The target was a STAS domain-containing protein.

Target sequence: MRELRSGAVPAARSKLKVMVRLDVDMAAAHIRIRGTVTERNLGAVYAVVRRACTFAGGMAVVLDLRQAVVGAVPMADLHSARRTGQLPPATGPASVPCRLEVLEPAAA

Starting binder sequence: PFKIKIEFKDGIYVAKIKSDDGNELSAKYYRRGGHQYFDMTLDFDDDVSEEEIEEMLEIMLFFADLMARLA

Folding the sequences together gives this model.
């Protein structure tokens, strides 16, 4: 079975570009994603969201997926996080509270 | 290991981190309209480890926090 790795594969579709703006005075973060969000890279997406969310005593986060392709499983996971206001833990013992909004990919 | 470059120019801090695997984080700190902004762009492969992203963010957001405190 072939793993999805860099090499001679059309890797341009395997990269994520994440653009973050933190407005310190408004305690607001905007995270825009381009590329494909998969089960494999969802943890990296959550890492960015967690760090933005906890920056400077806490920030409200908008995760902008309108220019991304998002797999069904990652999308469901992200909606669960938005609904509960809890992000998966990274290294700590508990989930991370986060005021998260998600802007979904455009319908085909 | 990471290669790190930081510049201060015209009241704007600009930083870049590159890993050996080609994952990149670039950032800019600036003030505009009475607000402090910290903009980051991350470019990473699909198989990047969560630990590597956390490490890059820890470095960059340490500086962001320092800038915000000194302002």
């Amino acid at each position: 079975m072939r793993e999805l790795r860099s090499g001679a594969v059309p890797a341009a579709r395997s990269k994520l570009k994440v653009m973050v703006r933190l407005d310190v005075d408004m305690a607001a973060a905007h995270i825009r994603i381009r590329g494909t969000v998969t089960e494999r890279n969802l943890g990296a997406v959550y890492a960015v969201v967690r760090r933005a969310c906890t920056f400077a005593g806490g920030m409200a986060v908008v995760l902008d997926l309108r220019q991304a392709v998002v797999g069904a499983v990652p999308m469901a996971d992200l909606h669960s996080a938005r609904r509960t206001g809890q992000l998966p833990p990274a290294t700590g013992p508990a989930s991370v509270p986060c005021r998260l909004e998600v802007l979904e990919p455009a319908a085909a | 290991p990471f290669k790190i470059k930081i510049e201060f120019k015209d009241g704007i801090y600009v930083a870049k981190i590159k890993s050996d695997d080609g994952n990149e984080l670039s950032a800019k700190y600036y003030r505009r309209g009475g607000h402090q902004y910290f903009d980051m762009t991350l470019d990473f492969d699909d198989d990047v480890s969560e630990e590597e992203i956390e490490e890059m963010l820890e470095i960059m957001l340490f500086f962001a926090d320092l800038m915000a405190r000194l302002a």

All structures and outcomes described here were predicted by computation, not measured.

## Mutant 1: F38S and D39Q

Both substitutions fell in the binder's fourth strand, where Phe38 lay against target Leu22 and Asp39 formed a salt bridge with target Arg21. With F38S and D39Q, predicted binding weakened sharply, and the starting design remained the incumbent.

Ser38 kept the backbone hydrogen bond to Leu22, but Gln39 lay against target Met19, and Arg21 lost both the salt bridge and its hydrogen bond from binder Tyr30. Removing the aromatic ring, the charge or both could have been responsible.

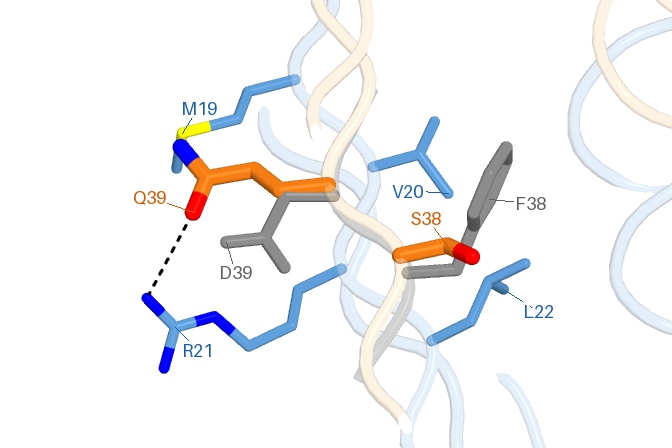
F38S and D39Q, with old side chains in gray, new ones in orange, and target Met19, Val20, Arg21 and Leu22 in blue. Here and below, any dashes link polar atoms that lie close in one sampled model; some don't hold up in repeat predictions, and the text doesn't count them.

## Mutant 2: E50I

Glu50, in the binder's helix, touched target Gly43 and paired with target Arg50. The E50I variant was predicted to keep the incumbent's affinity and was not adopted. Ile50 retained the Gly43 contact without the salt bridge, which suggested that this charge pair contributed little.

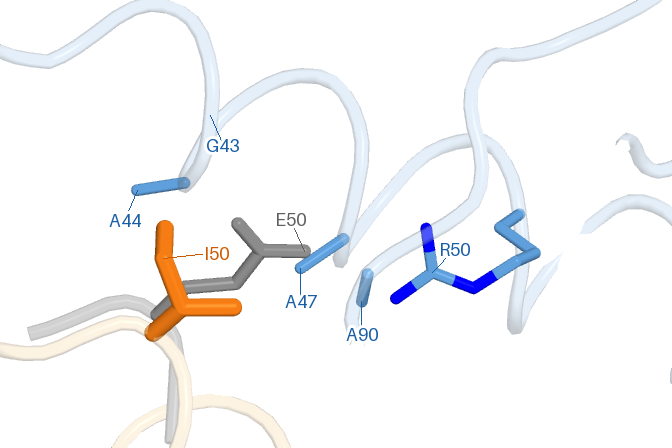
E50I beside target Gly43, Ala44, Ala47 and Arg50.

## Mutant 3: L42F

Binder Leu42, in the fourth strand, rested against target Val18 and shared a backbone hydrogen bond with it. Set against the incumbent, L42F was a weaker binder in the prediction and was dropped. Phe42 kept both interactions, so the contacts did not explain the loss; the rigid ring may have fitted the space less well.

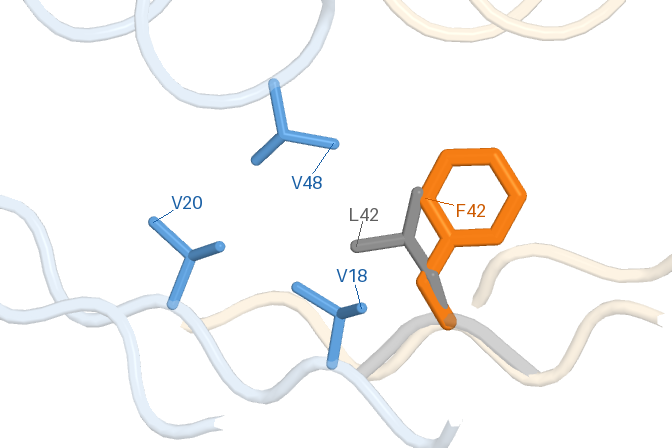
L42F beside target Val18, Val20 and Val48.

## Mutant 4: D39E

This substitution lengthened binder Asp39, the strand's acidic partner for target Arg21. With D39E, modelled binding weakened, and aspartate stayed. Glu39 still touched Arg21 and formed the salt bridge, leaving no obvious cause. Charge alone was apparently insufficient, perhaps because a longer side chain gives up more freedom when held in place.

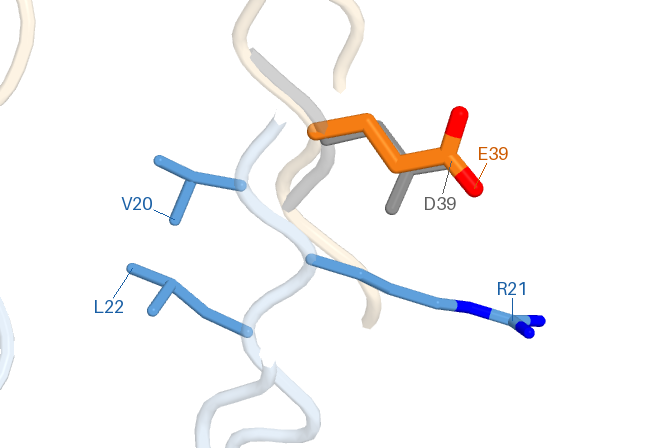
D39E beside target Val20, Arg21 and Leu22.

## Mutant 5: I53W

Ile53, in the binder's helix, only grazed target Ala44, Ala47 and Val48. The I53W variant was predicted to lose affinity and was set aside.

Trp53 reached Ala44, but binder Asp46 lost its hydrogen bonds to target Thr38 and Asn41, and binder Glu50 lost its salt bridge to target Arg50. The bulky indole probably displaced its neighbors.

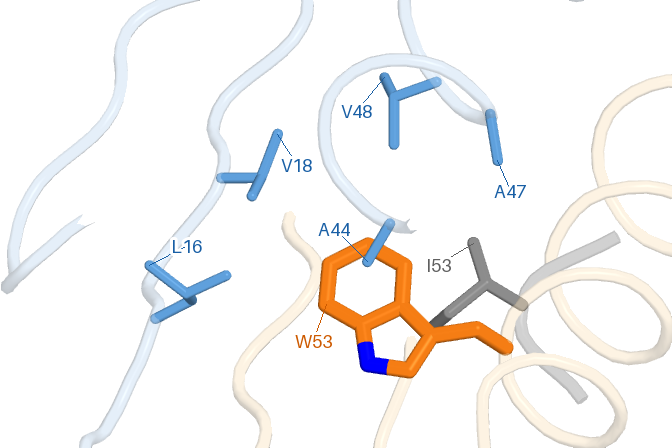
I53W among target Leu16, Val18, Ala44, Ala47 and Val48.

## Mutant 6: Y30G and T41L

Tyr30, in the binder's third strand, hydrogen-bonded to target Arg21, while Thr41, in the fourth, touched target Lys17. Compared with the incumbent, the Y30G and T41L variant was a weaker predicted binder, and neither substitution was kept.

Gly30 made no lasting contact, and Leu41 merely brushed target Val18 and Met19. Binder Gln36 also lost its backbone pairing with target Val24. Glycine may have loosened the sheet, although its effect could not be separated from that of T41L.

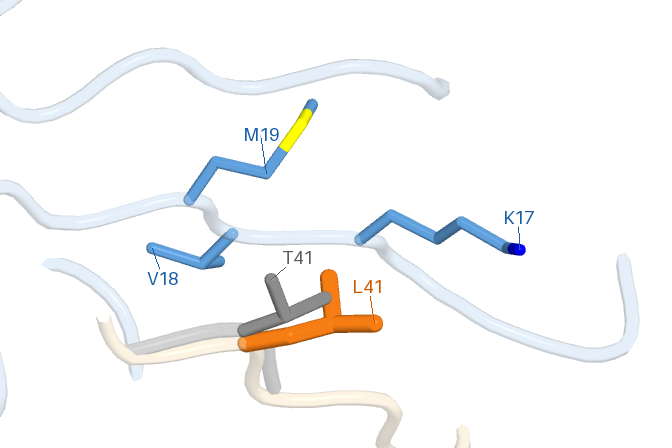
T41L beside target Lys17, Val18 and Met19.

## Mutant 7: L57D

Leu57, in the binder's helix, sat against Val48 and Arg51 of the target's helix. With L57D, computed binding weakened, and the incumbent stood.

Asp57 formed a salt bridge with Arg51 but left Val48, and binder Asp46 lost its hydrogen bonds to target Thr38 and Asn41. The new charge pair seemingly could not make up for placing a carboxylate by a nonpolar surface.

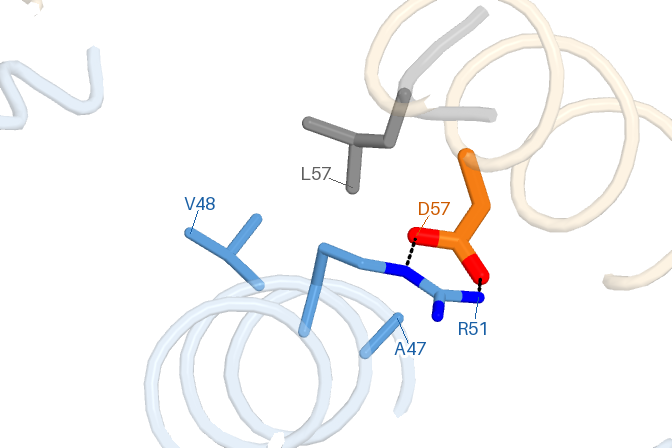
L57D beside target Ala47, Val48 and Arg51.

## Mutant 8: Y37K and D47H

Binder Tyr37, in the fourth strand, lay across target Arg21 and Asp23, while Asp47, in the following loop, had only marginal contact with target Arg40. The Y37K and D47H variant was expected to lose affinity and was discarded.

Lys37 formed a salt bridge with Asp23, and His47 hydrogen-bonded to Arg40. However, position 37 no longer covered Arg21, and binder Asp45 lost its salt bridge to target Lys15. Such losses may have outweighed the new polar contacts, but neither substitution was tested alone.

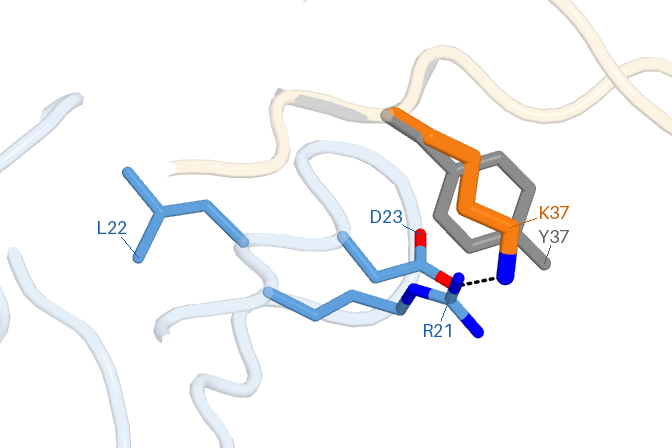
Y37K beside target Arg21, Leu22 and Asp23.

## Mutant 9: D39Q and D46H

Binder Asp39 paired with target Arg21. Asp46, in the binder's loop, bonded to the backbone of target Ser14, hydrogen-bonded to Thr38 and Asn41, and formed a salt bridge with Arg40. Against the incumbent, the D39Q and D46H variant was a far weaker binder in the prediction and went no further.

Gln39 and His46 both made only faint contact with the target. Removing acidic partners from two arginines was a plausible cause, though the share of each was unknown.

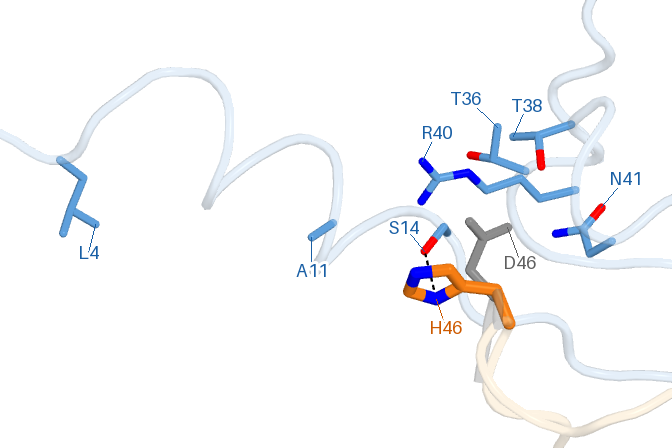
D46H beside target Ser14, Thr38, Arg40 and Asn41.

## Mutant 10: F44L and I53V

Binder Phe44, late in the fourth strand, touched target Leu16, Val18 and Ala44, while Ile53, in the binder's helix, skimmed target Ala44, Ala47 and Val48. With F44L and I53V, predicted binding improved, and this mutant became the incumbent.

Leu44 kept the backbone bond and side-chain contact with Leu16 alone. Val53 settled against target Ala44 and Ala47, and binder Leu57 also reached Ala47. The smaller side chains may have let the helices sit closer, but the gain could be assigned only to the pair.

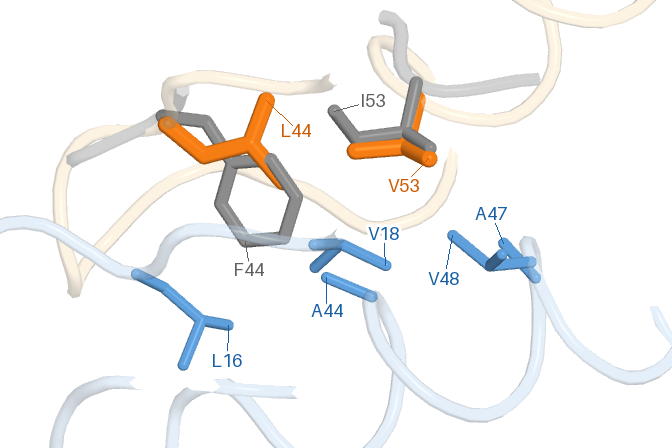
F44L and I53V among target Leu16, Val18, Ala44, Ala47 and Val48.

## Mutant 11: Y37M

Binder Tyr37 still spanned target Arg21 and Asp23 in the new incumbent. The Y37M variant was predicted to retain about the same affinity and was not carried forward. Met37 touched both residues, suggesting that covering them mattered more than having an aromatic ring or a hydroxyl.

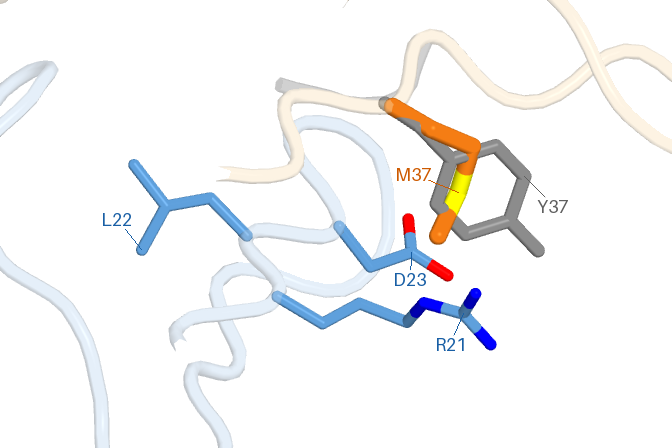
Y37M beside target Arg21, Leu22 and Asp23.

## Mutant 12: D65H

Asp65, in the binder's helix, had no consistent contact with the target. Set against the incumbent, D65H was modelled as an equivalent binder and was left out. His65 only brushed target Phe55, so the position was probably too peripheral to matter much.

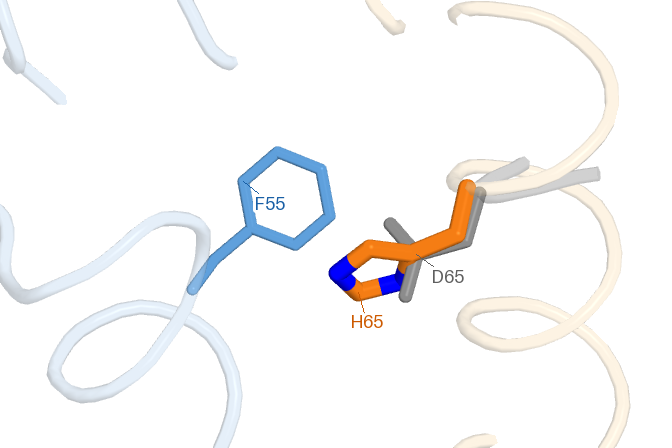
D65H near target Phe55.

## Mutant 13: D46P

In this incumbent, the binder's loop residue Asp46 hydrogen-bonded to target Ser14 and Asn41 but no longer paired with Arg40. With D46P, computed binding held steady, and aspartate was retained.

Pro46 lay against target Arg13 and Ser14, losing the hydrogen bonds to Ser14 but keeping the backbone bond to Asn41. Binder Asp45 switched from target Lys15 to Arg13, and binder Asp47 formed salt bridges with Arg13 and Arg40. These neighboring acids may have compensated.

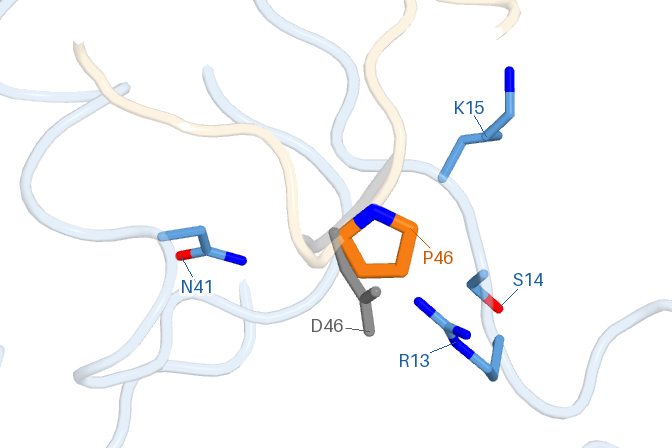
D46P beside target Arg13, Ser14, Lys15 and Asn41.

## Mutant 14: G22S and L61F

Gly22, in the binder's third strand, scarcely reached target Lys15, while Leu61, in its helix, touched target Arg51 and Phe55. The G22S and L61F variant was expected to match the incumbent's affinity and was not adopted.

Ser22 hydrogen-bonded to Lys15, and Phe61 added contacts with target Leu22 and Ala52, but binder Val53 lost target Ala47. A gain at one part of the helix may have been offset at another.

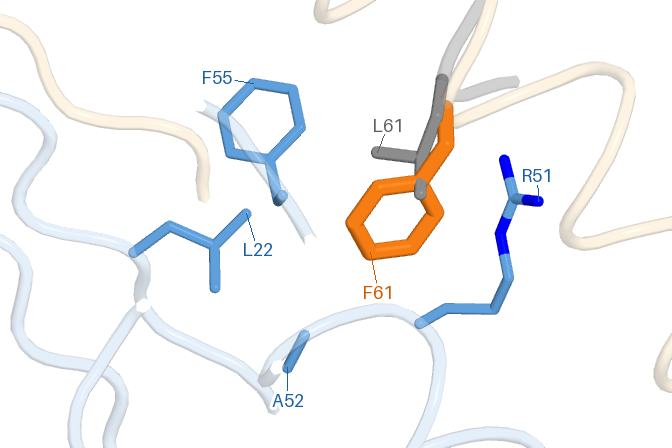
L61F among target Leu22, Arg51, Ala52 and Phe55.

## Mutant 15: L57A

Leu57, in the binder's helix, now contacted target Ala47, Val48 and Arg51. Beside the incumbent, L57A was a much weaker predicted binder and was rejected.

Ala57 reached only Arg51. Both alanine and aspartate had given up the Val48 contact, which suggested that this position needed a nonpolar side chain long enough to fill the gap between the helices.

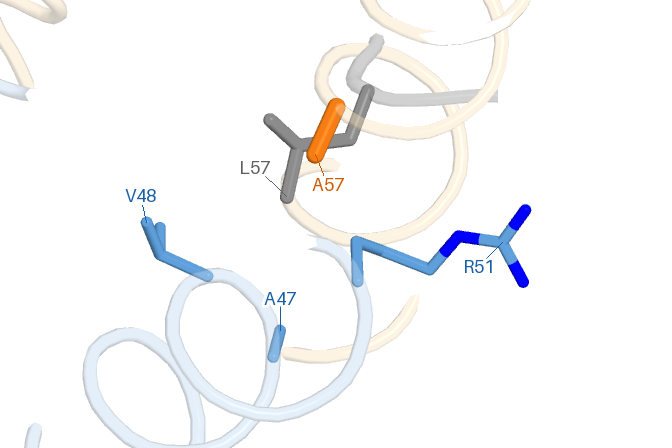
L57A beside target Ala47, Val48 and Arg51.

## Mutant 16: A64M

Ala64, in the binder's helix, had touched target Phe55 in the starting design but made no stable contact in the incumbent. With A64M, predicted binding improved, and the substitution was kept.

Met64 lay against Phe55. Binder Phe38 gained contacts with target Val24 and Phe55, and binder Leu42 with target Val48. The long, flexible methionine probably completed a hydrophobic cluster around Phe55.

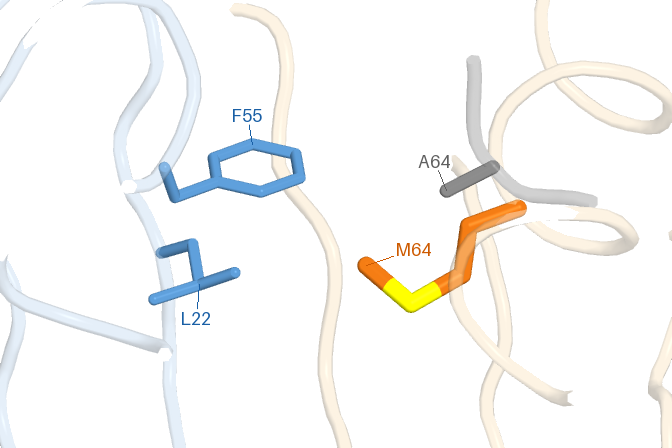
A64M beside target Leu22 and Phe55.

## The resulting design

The best design carried F44L, I53V and A64M. It was predicted to bind far better than the starting design, and its interface was modelled with confidence.

Final binder sequence: PFKIKIEFKDGIYVAKIKSDDGNELSAKYYRRGGHQYFDMTLDLDDDVSEEEVEEMLEIMLFFMDLMARLA

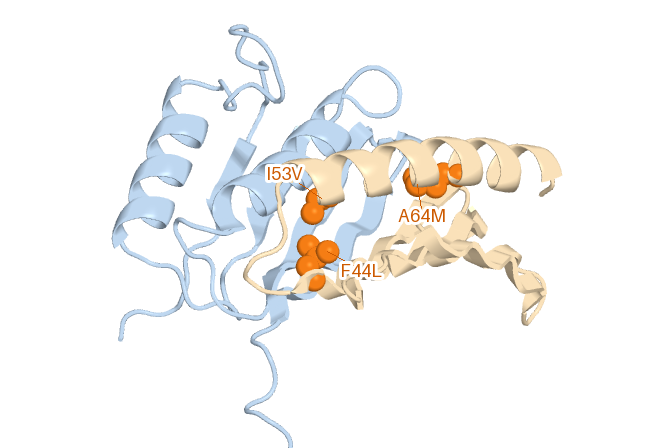
The whole final complex, with the target in pale blue, the binder in pale orange, and side chains that differ from the start as orange spheres.

## What the target wanted from a binder

The predictions favored a binder whose fourth strand paired with the target's backbone, with positions 36, 38, 40, 42 and 44 facing target Val24, Leu22, Val20, Val18 and Leu16. The preferred design lined this strand with nonpolar Phe38, Met40, Leu42 and Leu44. Target Arg21 was best served by aspartate at binder position 39, with Tyr30 nearby and either tyrosine or methionine at 37.

On the binder's helix, the predictions favored nonpolar side chains sized to the surface opposite: valine at 53 (tested only together with Leu44) against the target's alanines, leucine at 57 against target Val48, and methionine at 64 against target Phe55. Binder positions 46, 50 and 65 tolerated the single substitutions tried, as did 22 and 61 when changed together, all without gain.

The predictions argued against large rings at binder positions 42 and 53, a short or acidic residue at 57, a longer acid at 39, and combinations that stripped partners from target Arg21. A new salt bridge did not rescue a mutant that gave up important packing.